# Mutating a minibinder against Replication factor A protein 3

A phenylalanine one residue from the C terminus marked the binding site studied on Replication factor A protein 3 from Mucoromycotina. Nothing was measured experimentally; all structures and binding effects were computational predictions.

Target sequence: MEKPTPRINSGLRQKYIDKTVRLTGKVVSFTGESALVESSDGGQIIIKTNRDTTWGTSYVELIGRVEKDFTFTEFSSINLGENIDLKLVDKVVEYGQKYPDLFE

Starting minibinder, 80 residues: GKEKEKEKKERNRGQAYILRQFAKELLEGMKKSGKFDPGFDEKKIEKLIDNEDLTAKEIAEIIQEIIRKYLREEEEEEEQ

Modelled complex:
């Protein structure tokens, strides 16, 4: 049985500590070893990036692990371009939480 | 021309991609759980998910319709 990786926002990090999740957001800053990403609920998350990570667009989808200090360790990423409506993405996150039997 | 068409596709790619993936996950979850009413038009939804010409807004509206129409039984019960 195939399970989709859960989609979270900054407020859900407590629930998903030590879990692999998906995070969609806007890159606020990037230093090569870490980044600051604004998630769909507006909260900013510190991302521990791969050394080889290069993000070519302002919006990205990340797969990674939520750490106990609420930082996020990136495993992989997808460039999403420049025109993401994060409020709409947050609605998607909300539906995943409201209907867990459909998405676990 | 051709460059305009390529730019148009690239402009819509990210938002539509997220929403299309979510719609696929939603449909798959509903199939596995059996939680949809007899009126659910799975074939129509699959056709819409495959239509690359739909905008992100159009896909979002389809998702909302599925949720409202086929998953809203709890809200009606609460009003009673």
């Amino acid at each position: 049985m195939e399970k989709p990786t859960p989609r979270i926002n900054s407020g859900l990090r407590q629930k998903y500590i030590d879990k692999t999740v998906r995070l969609t957001g806007k890159v606020v800053s990037f230093t090569g070893e870490s980044a600051l990403v604004e998630s769909s609920d507006g909260g900013q998350i510190i991302i521990k990036t791969n050394r080889d990570t290069t993000w070519g667009t302002s919006y990205v989808e990340l797969i990674g692990r939520v750490e106990k200090d609420f930082t996020f360790t990136e495993f992989s990423s997808i460039n999403l371009g420049e025109n993401i409506d994060l409020k709409l993405v947050d609605k998607v996150v909300e539906y995943g939480q409201k209907y867990p039997d459909l998405f676990e | 021309g051709k460059e305009k068409e390529k730019e148009k596709k690239e402009r819509n790619r990210g938002q539509a991609y997220i929403l299309r993936q979510f719609a696929k996950e939603l449909l798959e979850g509903m199939k596995k759980s059996g939680k949809f009413d007899p009126g659910f038009d799975e074939k129509k939804i699959e056709k819409l998910i495959d239509n690359e010409d739909l905008t992100a807004k159009e896909i979002a509206e389809i998702i909302q319709e599925i949720i409202r129409k086929y998953l809203r039984e709890e809200e009606e019960e609460e009003e009673q």

The binder met the target through helices 1 and 3. A script made each candidate from the template, the best design so far, which was initially the starting sequence. Below, residues belong to the binder unless labelled as the target's.

## F22G and Q64E

F22, in helix 1, lay against target V92, Y95 and F103, while Q64, in helix 3, grazed target Y95. Predicted affinity after these mutations was greatly reduced, and no reliable complex emerged. Glycine probably left the hydrophobic patch uncovered and weakened the helix, although the two mutations were not separated.

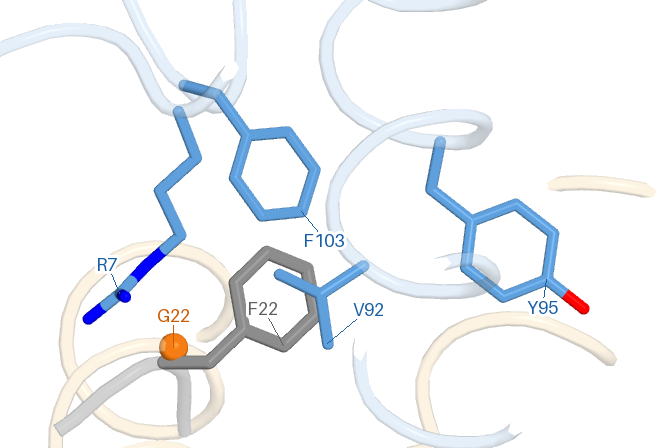
F22G beside target V92, Y95 and F103, with the old side chain gray, the new orange and target residues blue. In every panel, a dashed line is a polar contact in that particular model; only those that persist from model to model count as bonds in the text.

## Y17F, E25D and L26P

In helix 1, Y17 touched target I78, E25 formed salt bridges with target R7 and R22, and both E25 and L26 contacted target F103. Once mutated, the binder was predicted to grip far more loosely, with no dependable placement. Proline may have disrupted the helix, and aspartate has less reach than glutamate.

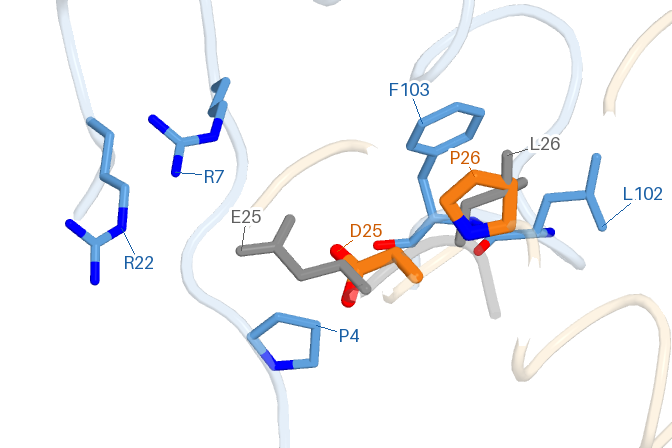
E25D and L26P near target R7, R22 and F103.

## Q15H and G29L

Q15 rested on target I84 and D85, hydrogen-bonding to the latter's backbone; G29, further along helix 1, skimmed target L102. The pair amounted to a large downgrade in predicted binding. Without a credible complex the cause remained open, though leucine may have been too bulky for the glycine's space.

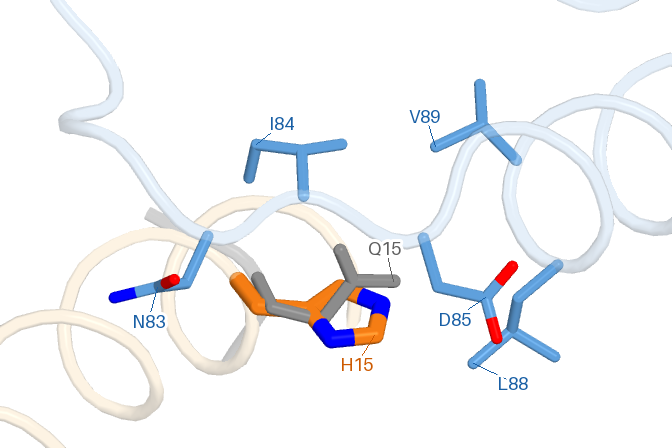
Q15H, overlaid on the template's pose, near target I84 and D85.

## R11K, L19K, K32H and S33D

L19 contacted target L88, and K32 hydrogen-bonded to the backbone of target E2. R11 and S33 only brushed target N83 and L102, respectively. With these mutations, modelled binding was severely compromised, and the binder could not be placed reliably. Putting charges beside two target leucines was one plausible cause.

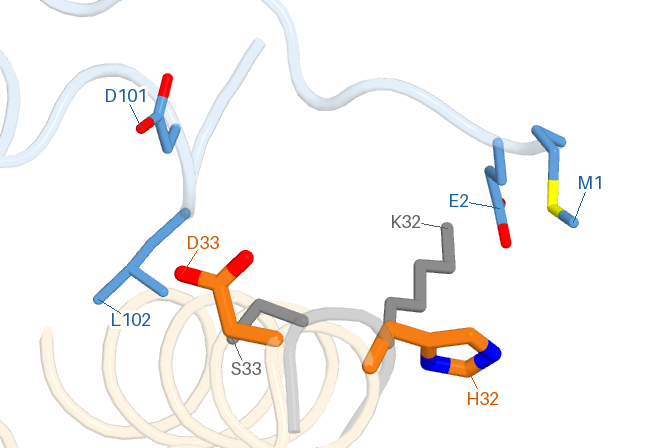
K32H and S33D, overlaid on the template's pose, near target E2, D101 and L102.

## Y17F, I18L, Q21M and A60G

Y17 and I18 covered target I78 and L80; Q21 grazed target R7, and A60, in helix 3, grazed target L88. The mutations compromised predicted affinity. F17 and M21 kept their predecessors' contacts, but L18 moved to target T24, G60 touched nothing consistently, and E25 lost target F103. Thinner hydrophobic coverage probably contributed.

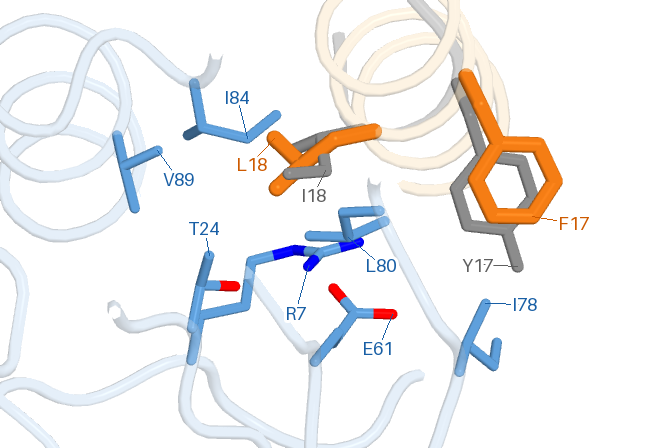
I18L and Y17F near target T24, I78 and L80.

## F22I, L26E and L71K

F22 and L26 shared target F103, and L71, in helix 3, lay on target Y99 and L102. Predicted affinity fell sharply, and no trustworthy arrangement was found. Removing the ring while placing glutamate beside it may have spoiled the hydrophobic center.

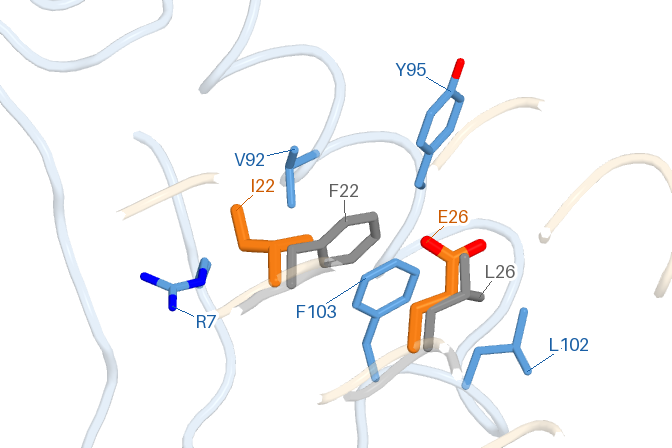
F22I and L26E near target V92, Y95 and F103.

## G14K, L19K, Q21V and L26Y

G14 lightly touched target L80 and I84, and Q21 target R7, while L19 and L26 met target L88 and F103. Once mutated, the binder was expected to hold far more loosely than the template, and its position was uncertain. Lysines facing hydrophobic surface, or crowding by tyrosine, could have been responsible.

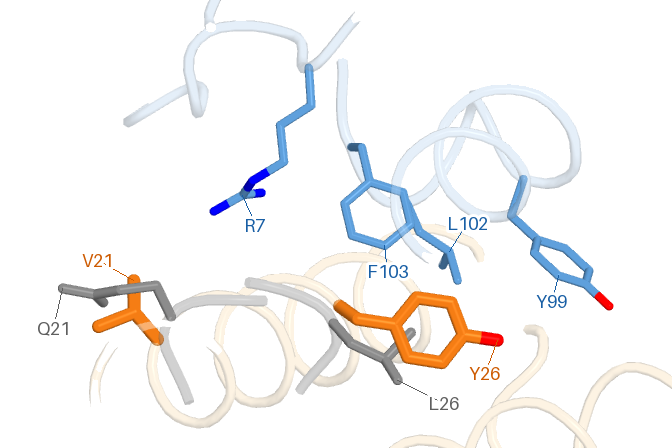
L26Y and Q21V, overlaid on the template's pose, near target R7 and F103.

## F22D, M30Y and K32T

F22 occupied its hydrophobic patch, M30 touched target L102, and K32 bonded to the backbone of target E2. This candidate was a downgrade in predicted binding. Y30 kept its contact, but T32 made none. D22 retained target V92 and formed a salt bridge with target R7, which E25 lost. Exchanging aromatic contacts for a borrowed salt bridge appeared unfavorable.

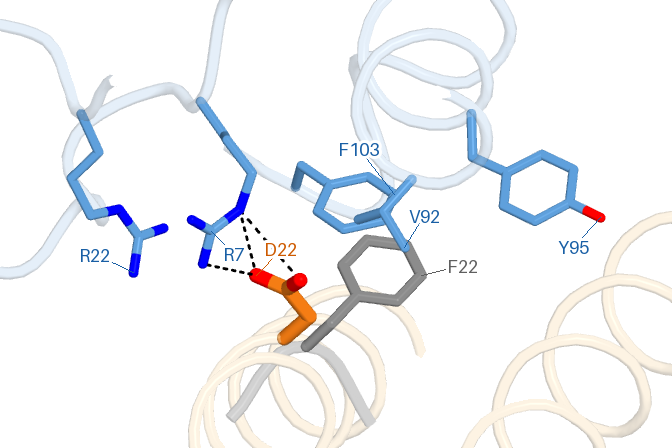
F22D among target R7, V92, Y95 and F103.

## Q21S and E28R

Both positions lay in helix 1, where Q21 scarcely reached target R7 and E28 had no stable partner. With these mutations, predicted binding improved, and the candidate became the template.

S21 hydrogen-bonded to target R7 and R22. R28 lay along target M1, E2 and P4 and bonded to the backbones of target M1, E2 and E104, linking the target's two termini. Arginine's length and positive charge probably suited these acidic ends, although the serine may have contributed as well.

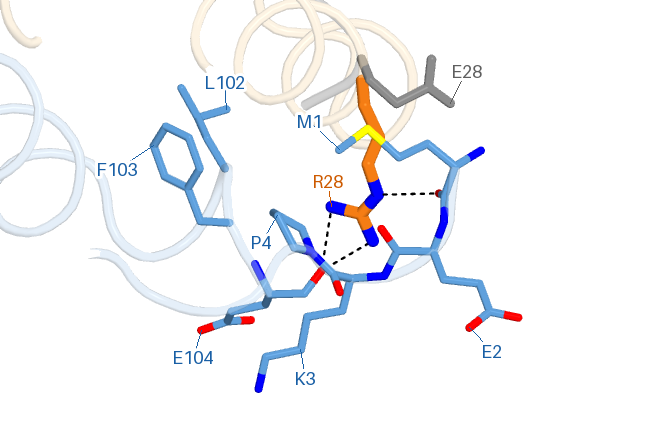
E28R near target M1, E2, P4 and E104.

## Q15M, A60M and K69M

Q15 touched target I84 and bonded to the backbone of target D85; A60 and K69, in helix 3, had no lasting contacts. The mutations boosted predicted affinity, and all three were carried forward.

M15 spread across target I84, D85, L88 and V89, and M60 reached target L88, K91 and Y95, while M69 made no contact. The added hydrophobic coverage apparently outweighed several lost hydrogen bonds, including that of Q15.

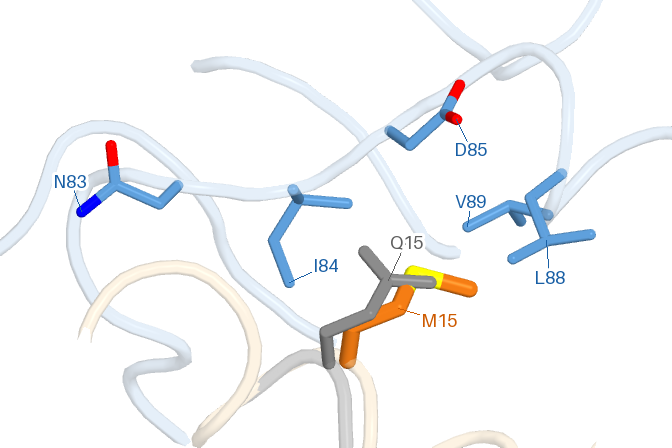
Q15M against target I84, D85, L88 and V89.

## L19D, F22N and I67V

L19 now only skimmed target L88 and V92, F22 contacted target R7, V92, Y95 and F103, and I67, in helix 3, lay on target Y95 and Y99. Predicted affinity after these mutations was greatly reduced, leaving no convincing complex. Two small polar side chains were probably poor partners for this nonpolar surface.

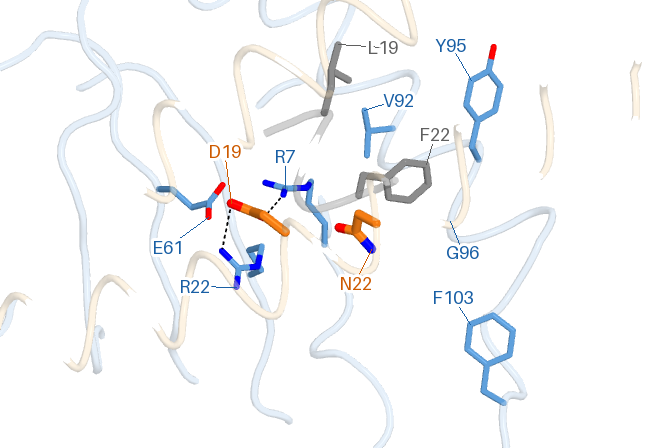
F22N and L19D near target V92, Y95 and F103.

## Y17R, S33L, Q64E and L71D

Y17 covered target I78 and L80, and S33 had no steady partner. In helix 3, Q64 grazed target Y95 and L71 touched target Y99. Once mutated, the binder was predicted to grip more tightly, and it became the template.

R17 kept target I78, and L33 settled against target D101 and L102. E64 formed a salt bridge with target K91 and hydrogen-bonded to target Y95; D71 bonded to target Y99, and the unchanged Y70 to target D101. Carboxylates plausibly suited the lysine and tyrosine hydroxyls, though no mutation could be credited alone. The result suggested that F22G, rather than Q64E, had driven the first candidate's loss.

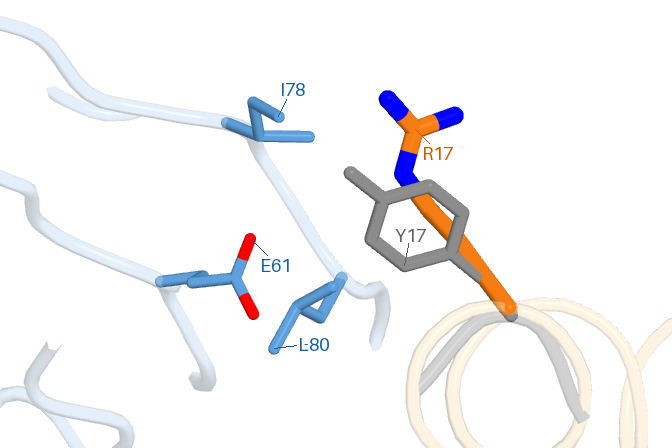
Y17R near target E61, I78 and L80.

## E25D, R28Q, M30L and I45L

E25 paired with target R7 and R22, R28 linked the target's termini, and M30 touched target L102; I45, in helix 2, made no contact. The set was a downgrade in predicted binding. L30 kept its contact and L45 gained none, but D25 lost target R22 and Q28 lost every partner. Shorter side chains probably could not sustain this polar network.

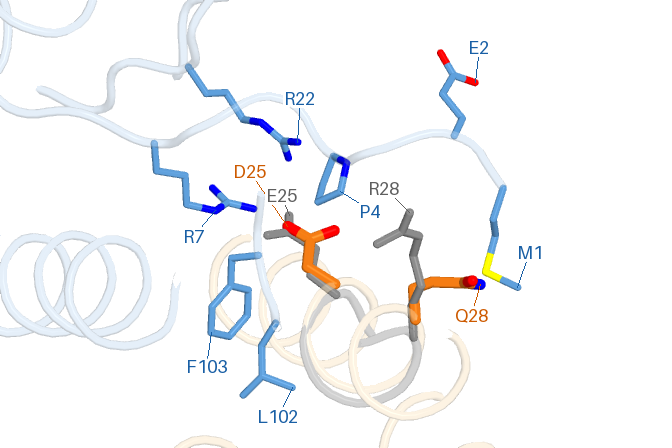
E25D and R28Q near target E2, P4, R7 and R22.

## E10A, F22L, M60L and E64K

E10 brushed target N83, F22 filled its patch, M60 lay on target L88 and K91, and E64 bonded to target K91 and Y95. With these mutations, modelled binding was severely compromised.

The binder shifted: L22 lost both target aromatics, L60 only grazed target L88, A10 and K64 made no contact, and M15 lost most of its partners. Reduced hydrophobic reach and a positive charge facing target K91 probably acted together.

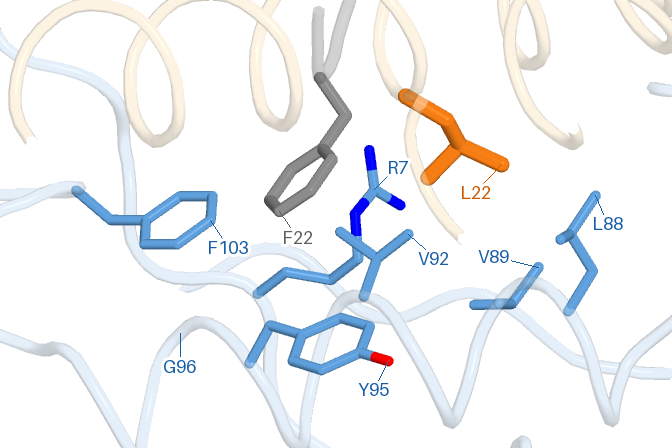
F22L among target R7, V92, Y95 and F103.

## K32R and I67L

K32 bonded to the backbone of target E104, and I67 rested on target Y95 and Y99. The mutations left predicted affinity about the same, and the template was retained. L67 kept both tyrosines, and R32 added a bond to the backbone of target D101. R28 lost its bond to target E104, however, which may have offset that gain.

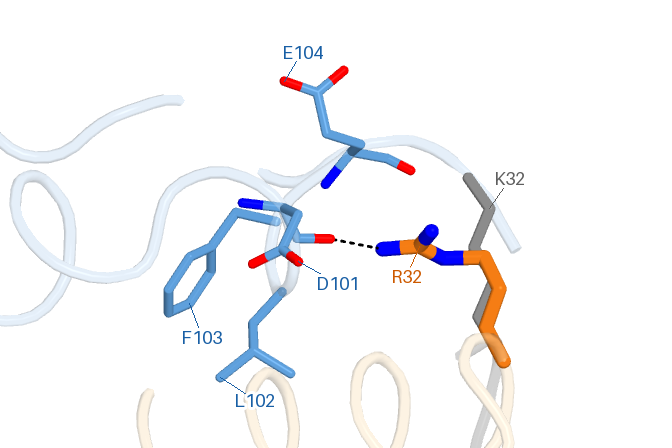
K32R near target D101 and E104.

## K32R and L48M

K32 again began bonded to target E104, while L48, in helix 2, had no target partner. Predicted affinity was essentially unchanged, and the template stayed. R32 again bonded to the backbones of target D101 and E104, and M48 made no contact. The contacts did not explain why the extra bond brought no benefit.

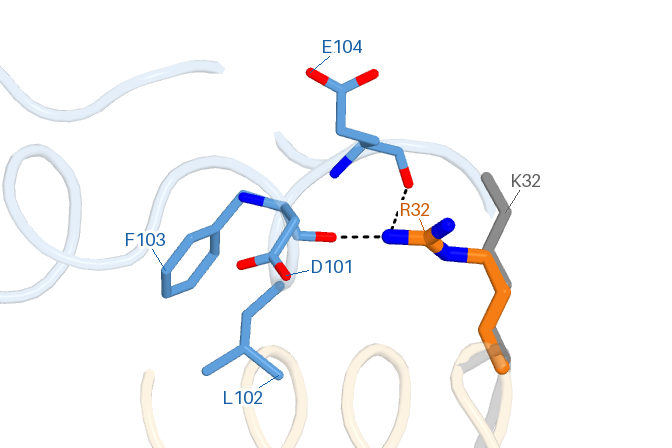
K32R beside target D101, L102 and E104.

## The resulting design

The best design combined Q15M, Y17R, Q21S, E28R, S33L, A60M, Q64E, K69M and L71D. Its predicted binding was far better than that of the start, and its interface was modelled with confidence.

Final sequence: GKEKEKEKKERNRGMARILRSFAKELLRGMKKLGKFDPGFDEKKIEKLIDNEDLTAKEIMEIIEEIIRMYDREEEEEEEQ

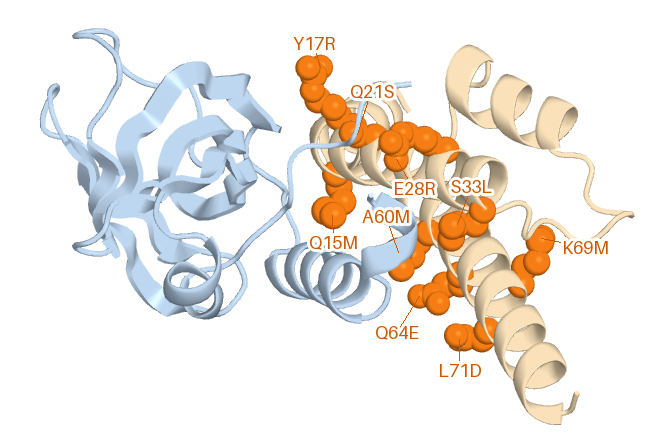
The final complex, with the target pale blue, the binder pale orange and side chains differing from the start as orange spheres.

## What the predictions favored

The predictions favored a hydrophobic center, with F22 against target V92, Y95 and F103; every candidate replacing it fared worse, though always alongside other mutations. Around it they favored methionines at 15 and 60 near target L88, and nonpolar side chains at 18, 19, 26, 30, 33 and 67.

At the margins they favored matched polar groups: S21 and the long, acidic E25 for target R7 and R22, R28 for the target's termini, lysine or arginine at 32, and carboxylates at 64 and 71 for target K91, Y95 and Y99.

They disfavored candidates that put charges at 19 or 26, proline within helix 1, shorter side chains at 22 or 25, or lysine at 64. Because mutations came in groups, these preferences remained inferences.